The target is a thioredoxin-like fold domain-containing protein from Bacteroidales, possibly a single domain of it. The site is a methionine-rich helix and the loops around it.

Target sequence: MKDVKVLVSSCACNQKYLALVEKVVKENGIDAKVSAVSDIMEQMQYNVMSLPALVVDGQVVARGQKSEKELIQLLK

Starting nanobody (VHH): QVQLQESGGGLVQAGGSLRLSCAASGNILSPFVDGWYRQAPGKEREFVAGIRDDGTIDADSVKGRFTISRDNAKNTVYLQMNSLKPEDTAVYYCAAIESAVFKYYWGQGTQVTVSS

Folding the sequences together gives this model.
Amino acid sequence: MKDVKVLVSSCACNQKYLALVEKVVKENGIDAKVSAVSDIMEQMQYNVMSLPALVVDGQVVARGQKSEKELIQLLK
Amino acid sequence: QVQLQESGGGLVQAGGSLRLSCAASGNILSPFVDGWYRQAPGKEREFVAGIRDDGTIDADSVKGRFTISRDNAKNTVYLQMNSLKPEDTAVYYCAAIESAVFKYYWGQGTQVTVSS
């Protein structure tokens, strides 16, 4: 099971992106746990200076918004 | 707008110490997180240390050697750098992060050079 962390702010576009990641995992049967990281101090530890970002098993795999198709490829 | 100015950089022998300062001016009302980043030649800027009212964090590469602190009365953030190594050579940037809008404000940088 993959540990997927979505680094997000509270803004609407970032929250919509979190929902998209959750949708991709659910609809594609991906064996993953999805959680949000909204705490700036935790985000700094990943050396991420812009949001959103995607972390899988402790590794930053994407910076900036990714499409549903790109997310399927990144998470499968 | 927030304006940041670093100072305290310079040339130092390996094993030595430096203290960097970052003075902030402008509208710096909380909630802000402050941090230090560095950029070595040919590399991307990397996180060094961060501070908020409830604690600090630092990168593994500097853990135990660098200490971030903040003097709120002076609107100044410090980075105490001990046991310096040549690989610590970089331009050091302070940052202030406005948490409500996730906006980074950067200083102009101060050069730290550690010779063997």
């Amino acid at each position: 099971m993959k540990d997927v962390k979505v680094l997000v702010s509270s803004c609407a576009c970032n929250q919509k992106y979190l929902a998209l990641v959750e949708k991709v995992v659910k609809e594609n049967g991906i064996d993953a746990k999805v959680s949000a990281v909204s705490d700036i101090m935790e985000q700094m530890q990943y050396n991420v200076m812009s949001l959103p970002a995607l972390v899988v098993d402790g590794q930053v795999v994407a910076r900036g918004q990714k499409s549903e198709k790109e997310l399927i490829q990144l998470l499968k | 707008q927030v304006q940041l100015q670093e100072s305290g950089g310079g040339l130092v022998q390996a094993g030595g110490s430096l203290r960097l300062s970052c003075a902030a001016s402008g509208n710096i009302l909380s909630p802000f997180v402050d941090g230090w980043y560095r950029q070595a030649p040919g590399k991307e800027r990397e996180f060094v240390a961060g501070i908020r009212d409830d604690g600090t964090i630092d990168a593994d590469s500097v853990k135990g050697r660098f200490t971030i602190s903040r003097d709120n009365a002076k609107n100044t953030v410090y980075l105490q750098m001990n046991s310096l190594k040549p690989e610590d050579t970089a331009v050091y940037y302070c940052a202030a992060i406005e948490s409500a809008v996730f906006k980074y404000y950067w200083g102009q940088g101060t050069q730290v050079t550690v010779s063997s």

All structures and outcomes here come from computed models of the complex, not from measurement. Numbering is sequential along each chain rather than by an antibody scheme.

At the start, the binder's CDR loops cover target Ile40, Met41 and Met44, while framework aromatics meet target Met44 and Met49. Every mutation is made in the binder, on the best design so far, called the parent.

## Variant 1

Mutating isoleucine 51 to valine and arginine 52 to isoleucine ranks lower than the starting design. Binder position 51 only grazes the target either way. The new Ile52 still lies against target Met41 but cannot keep arginine's salt bridge to target Asp39, which is the likely cost. Binder Val33 also loses Met41.

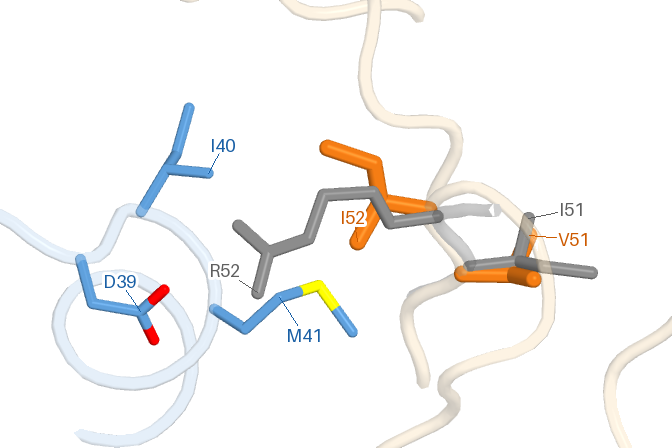
Arginine 52 to isoleucine and isoleucine 51 to valine near target Asp39 and Met41, with old side chains gray, new ones orange and target residues blue. These views use one predicted model apiece and draw its polar contacts as dashes; the discussion ignores those that don't recur across predictions.

## Variant 2

Glycine 55 to methionine with phenylalanine 102 to isoleucine ranks about level with the parent. Binder Met55 settles against target Met41, and Ile102 keeps target Ile40 and Leu51 while adding Ser9. The added contacts bring no net advantage, so the parent stays.

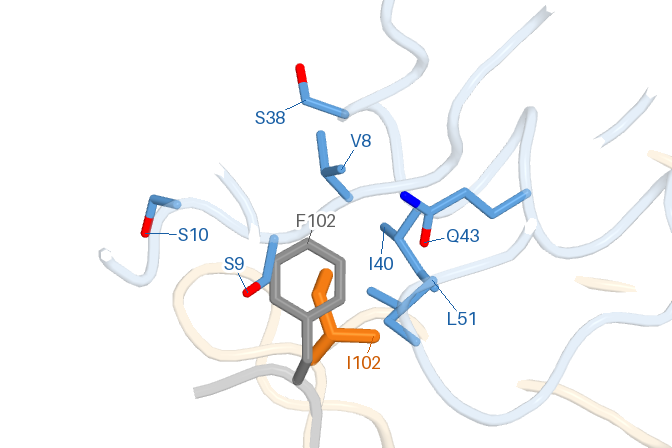
Phenylalanine 102 to isoleucine near target Ser9, Ile40 and Leu51.

## Variant 3

With serine 99 to isoleucine and tyrosine 104 to phenylalanine, the design ranks higher and becomes the parent. The positions keep their respective target partners, Ile40 and Met49, but each sheds a hydroxyl, which plausibly suits these nonpolar neighbors. Binder Asp58 gains a backbone hydrogen bond to target Gln45 and Phe102 reaches target Val48, though binder Tyr37 leaves target Met44. Neither mutation can be credited alone.

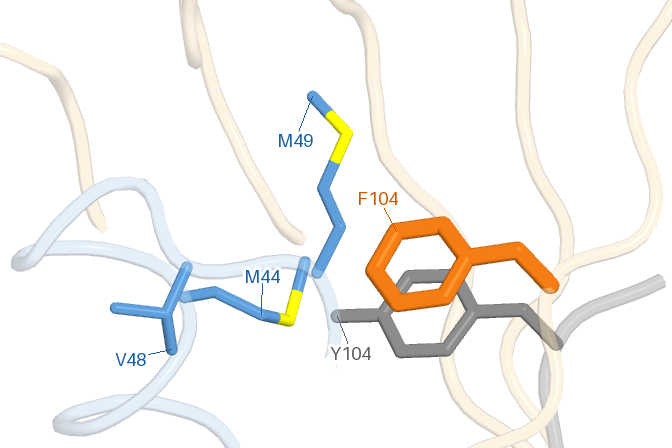
Tyrosine 104 to phenylalanine beside target Met44, Val48 and Met49.

## Variant 4

Isoleucine 57 to leucine plus isoleucine 99 to phenylalanine ranks far lower. Binder Leu57 still meets target Met41 and Gln45, and Phe99 still meets target Ile40. Elsewhere, the Gln45 hydrogen bond disappears, as does the packing of binder Arg45 against target Met49 and binder Phe47 against target Asn47. The altered shapes may shift how the binder sits.

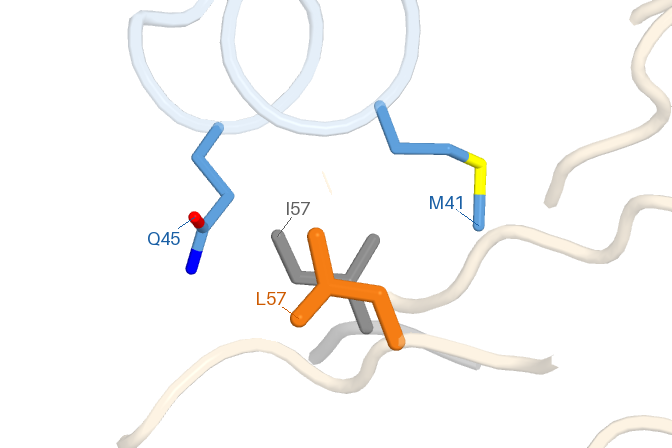
Isoleucine 57 to leucine beside target Met41 and Gln45.

## Variant 5

Changing arginine 52 to tyrosine and isoleucine 99 to leucine ranks much lower than the parent. Contact with target Met41 and Ile40 survives, but neutral tyrosine leaves target Asp39 without its salt bridge. The hydrogen bond to target Gln45 and the contact with Val48 go too, so both charge and shape may contribute.

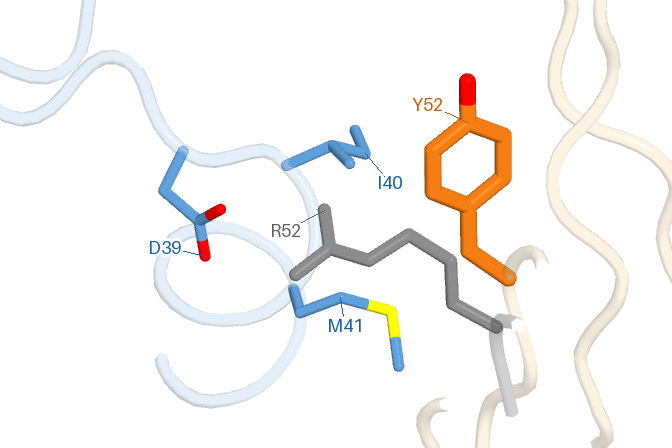
Arginine 52 to tyrosine near target Asp39, Ile40 and Met41.

## Variant 6

Aspartate 54 to glutamate with glycine 55 to arginine ranks higher, and both mutations carry forward. In CDR2, Arg55 takes over the salt bridge to target Asp39 from binder Arg52 and rests against target Met41, which glycine hardly reached. Binder Glu54 makes no lasting contact, so arginine's combination of charge and packing is the likelier explanation, though it is not tested alone.

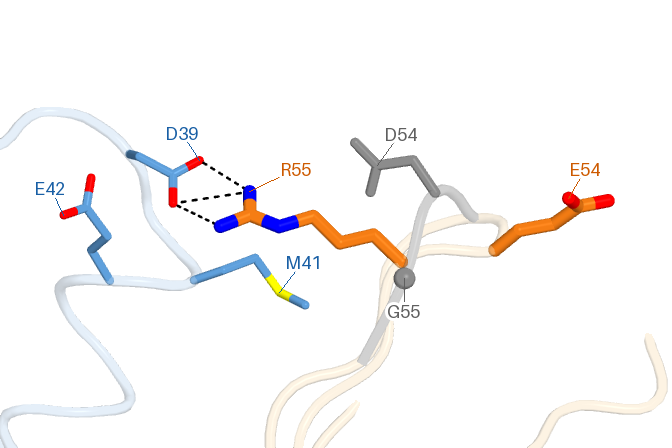
Glycine 55 to arginine and aspartate 54 to glutamate near target Asp39, Met41 and Glu42.

## Variant 7

Aspartate 58 to threonine and phenylalanine 102 to valine together rank lower than the new parent. Binder Thr58 loses the backbone hydrogen bond to target Gln45. In CDR3, Phe102 spans target Ile40 and the loop from Val48 to Leu51, whereas the smaller valine reaches only Ile40 and Leu51. Either loss could matter.

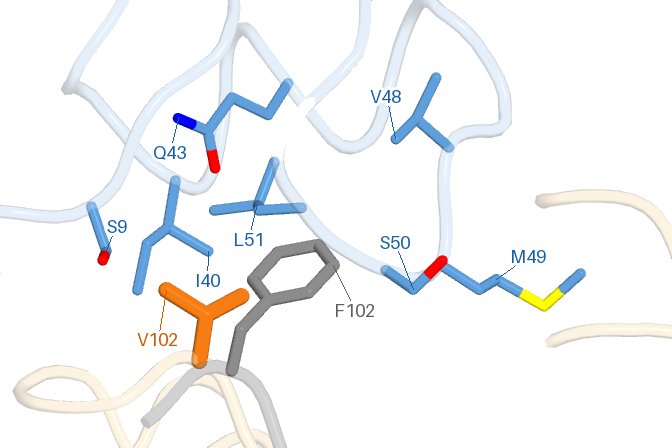
Phenylalanine 102 to valine beside target Ile40 and Val48 through Leu51.

## Variant 8

Mutating arginine 52 to glutamate and isoleucine 57 to alanine leaves the ranking about unchanged, and neither is kept. Binder Glu52 still touches target Met41 but puts a negative charge near target Asp39. Binder Ala57 trades Met41 for target Gln45, and Asp58 loses its hydrogen bond. These contacts do not explain why the pair is tolerated.

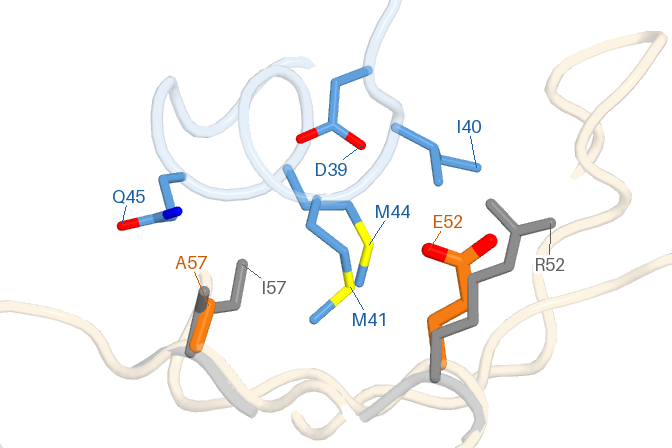
Arginine 52 to glutamate and isoleucine 57 to alanine near target Asp39, Met41 and Gln45.

## Variant 9

Phenylalanine 32 to tyrosine with aspartate 58 to tyrosine roughly ties with the parent, which stays. Binder position 32 has no stable target contact before or after, and Arg52 drifts off target Met41. Binder Tyr58 keeps the backbone hydrogen bond to target Gln45, so that bond does not require aspartate.

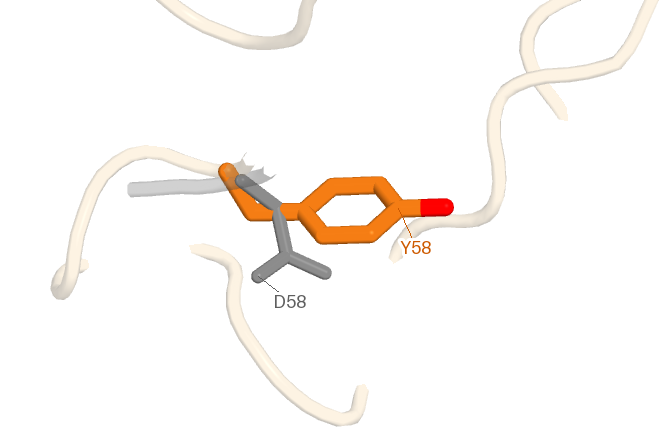
Aspartate 58 to tyrosine, with no target residue near enough to be drawn.

## Variant 10

With threonine 56 to isoleucine and isoleucine 97 to methionine, the design ranks lower. Binder position 56 loses its faint contact with target Met41, and Phe102 loses target Val48. Binder Met97 still covers target Ile40 and Met44, but its flexible chain may fit the helix less snugly than branched isoleucine.

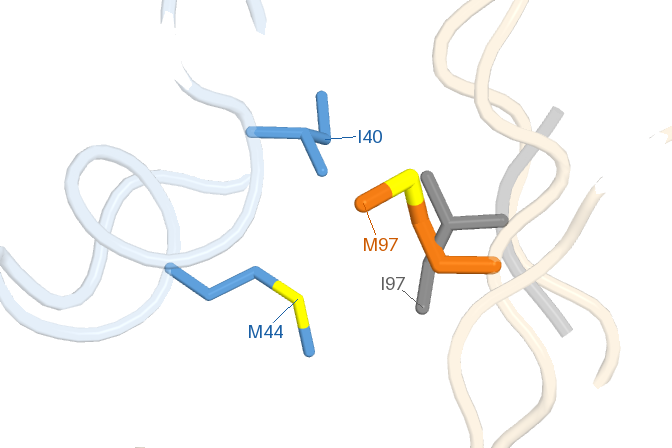
Isoleucine 97 to methionine beside target Ile40 and Met44.

## Variant 11

Pairing phenylalanine 32 to tyrosine with isoleucine 57 to alanine makes no real difference to the ranking. Binder Tyr32 stays off the interface, Ala57 again moves from target Met41 to Gln45, and binder Val33 loses Met41. The parent is retained, but bulk at position 57 appears dispensable.

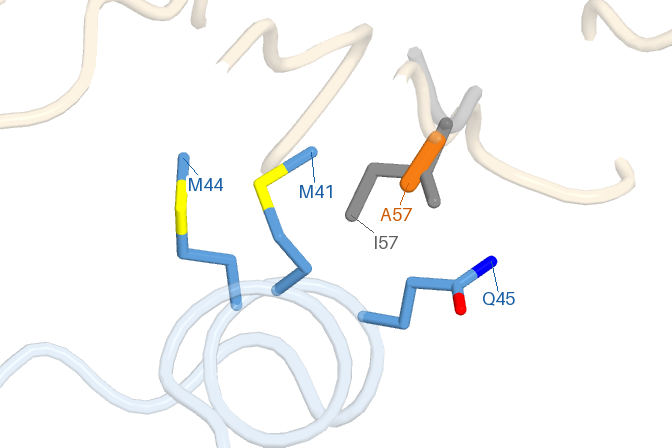
Isoleucine 57 to alanine near target Met41, Met44 and Gln45.

## Variant 12

Arginine 52 to glutamine plus phenylalanine 102 to asparagine ranks lower. Binder Gln52 preserves the contact with target Met41, but the small, polar Asn102 gives up target Val48, Met49 and Ser50, probably the larger cost. In the framework, Tyr37 regains target Met44 while Arg45 loses target Met49.

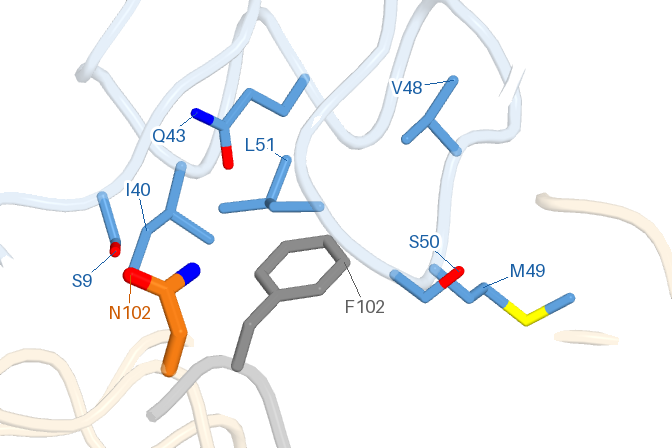
Phenylalanine 102 to asparagine near target Ile40 and Val48 through Leu51.

## Variant 13

Glycine 35 to aspartate with phenylalanine 102 to isoleucine ranks far lower. The prediction cannot place this binder reliably, so its contacts are unknown. In the parent, Gly35 just brushes target Met44, and a carboxylate there might be buried against nonpolar surface. Losing the ring at binder position 102 may add to the cost.

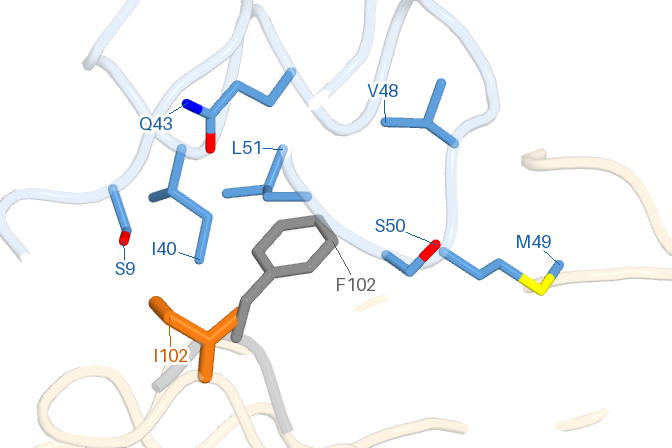
Phenylalanine 102 to isoleucine, overlaid on the parent's pose, near target Ile40 and Val48 through Leu51.

## Variant 14

Changing arginine 55 to threonine and isoleucine 57 to tyrosine gives a lower-ranking design. Binder Tyr57 adds packing and a hydrogen bond with target Gln45, but Thr55 loses the salt bridge to target Asp39 and scarcely reaches Met41. Binder Arg45 also leaves target Met49. The new hydrogen bond apparently cannot offset these losses.

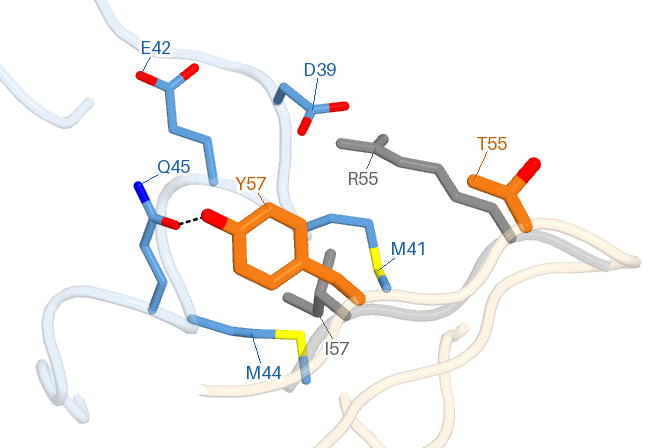
Isoleucine 57 to tyrosine and arginine 55 to threonine near target Asp39, Met41 and Gln45.

## Variant 15

Isoleucine 51 to proline and phenylalanine 104 to leucine together rank much lower. Binder Leu104 still meets target Met49, and Pro51 remains marginal. However, the salt bridge to target Asp39 reverts from binder Arg55 to Arg52, binder Phe102 replaces Val33 on target Met44, and Arg45 loses target Met49. Proline may distort the strand leading into CDR2, though the smaller leucine could also contribute.

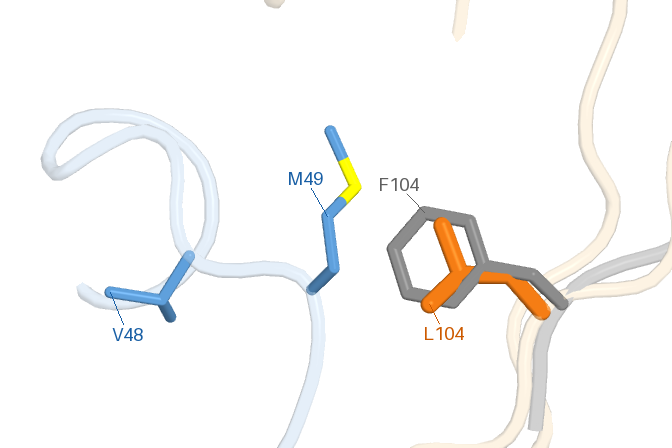
Phenylalanine 104 to leucine beside target Val48 and Met49.

## Variant 16

With glycine 35 to histidine and isoleucine 97 to valine, the design ranks far lower. Target Met44 changes partners, losing binder Val33 and position 97 while gaining His35, Phe102 and Phe104. The hydrogen bond to target Gln45 and the Phe102 contact with target Val48 vanish. Histidine plausibly crowds the space Met44 occupies, while the shorter valine offers less support.

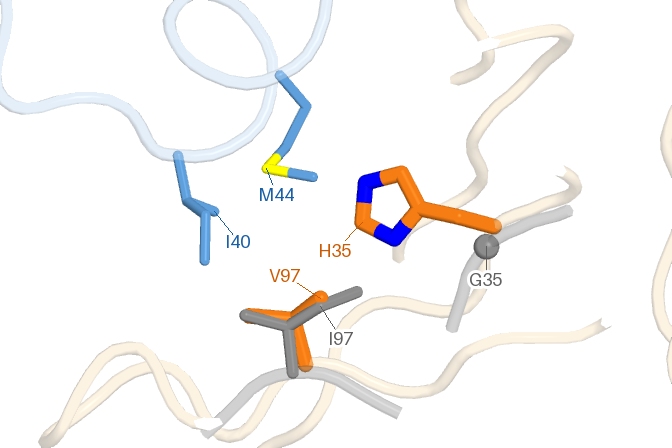
Isoleucine 97 to valine and glycine 35 to histidine near target Ile40 and Met44.

## What the predictions favor

Variant 6 is the best overall, carrying aspartate 54 to glutamate, glycine 55 to arginine, serine 99 to isoleucine and tyrosine 104 to phenylalanine. It ranks far higher than the start, with a moderately confident predicted interface.

Final sequence: QVQLQESGGGLVQAGGSLRLSCAASGNILSPFVDGWYRQAPGKEREFVAGIRDERTIDADSVKGRFTISRDNAKNTVYLQMNSLKPEDTAVYYCAAIEIAVFKFYWGQGTQVTVSS

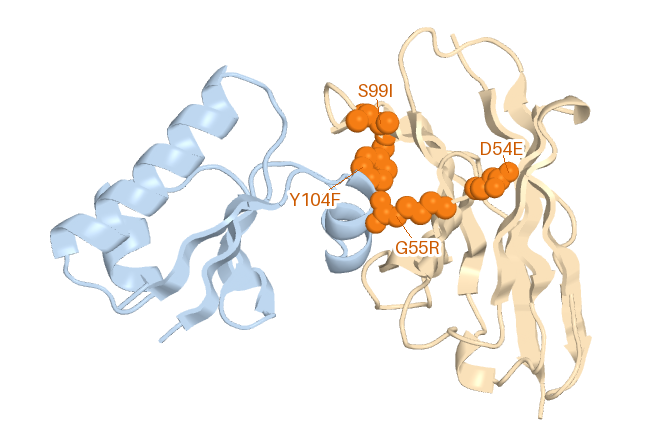
The final complex, with the target pale blue, the binder pale orange and side chains that differ from the start as orange spheres.

The predictions favor a closely fitted nonpolar surface over the target helix: binder Val33 and Ile97 against target Ile40 and Met44, and binder Ile99 against Ile40. They favor aromatics along the adjoining loop, with binder Phe102 spanning target Val48 to Leu51, and binder Tyr37, Phe104 and Trp106 around target Met49.

The preferred polar contacts are a salt bridge to target Asp39, best supplied here by binder Arg55, and backbone hydrogen bonds from binder positions 58 and 47 to target Gln45 and Asn47, respectively. With Arg55 present, binder positions 32, 52, 57 and 58 accept some substitutions.

Because the mutations come in pairs, what to avoid is inferred. In the binder, the predictions argue against bulk or charge at Gly35, proline at 51, small side chains at 102, reshaping the isoleucines at 97 and 99, and leaving target Asp39 without a positive partner.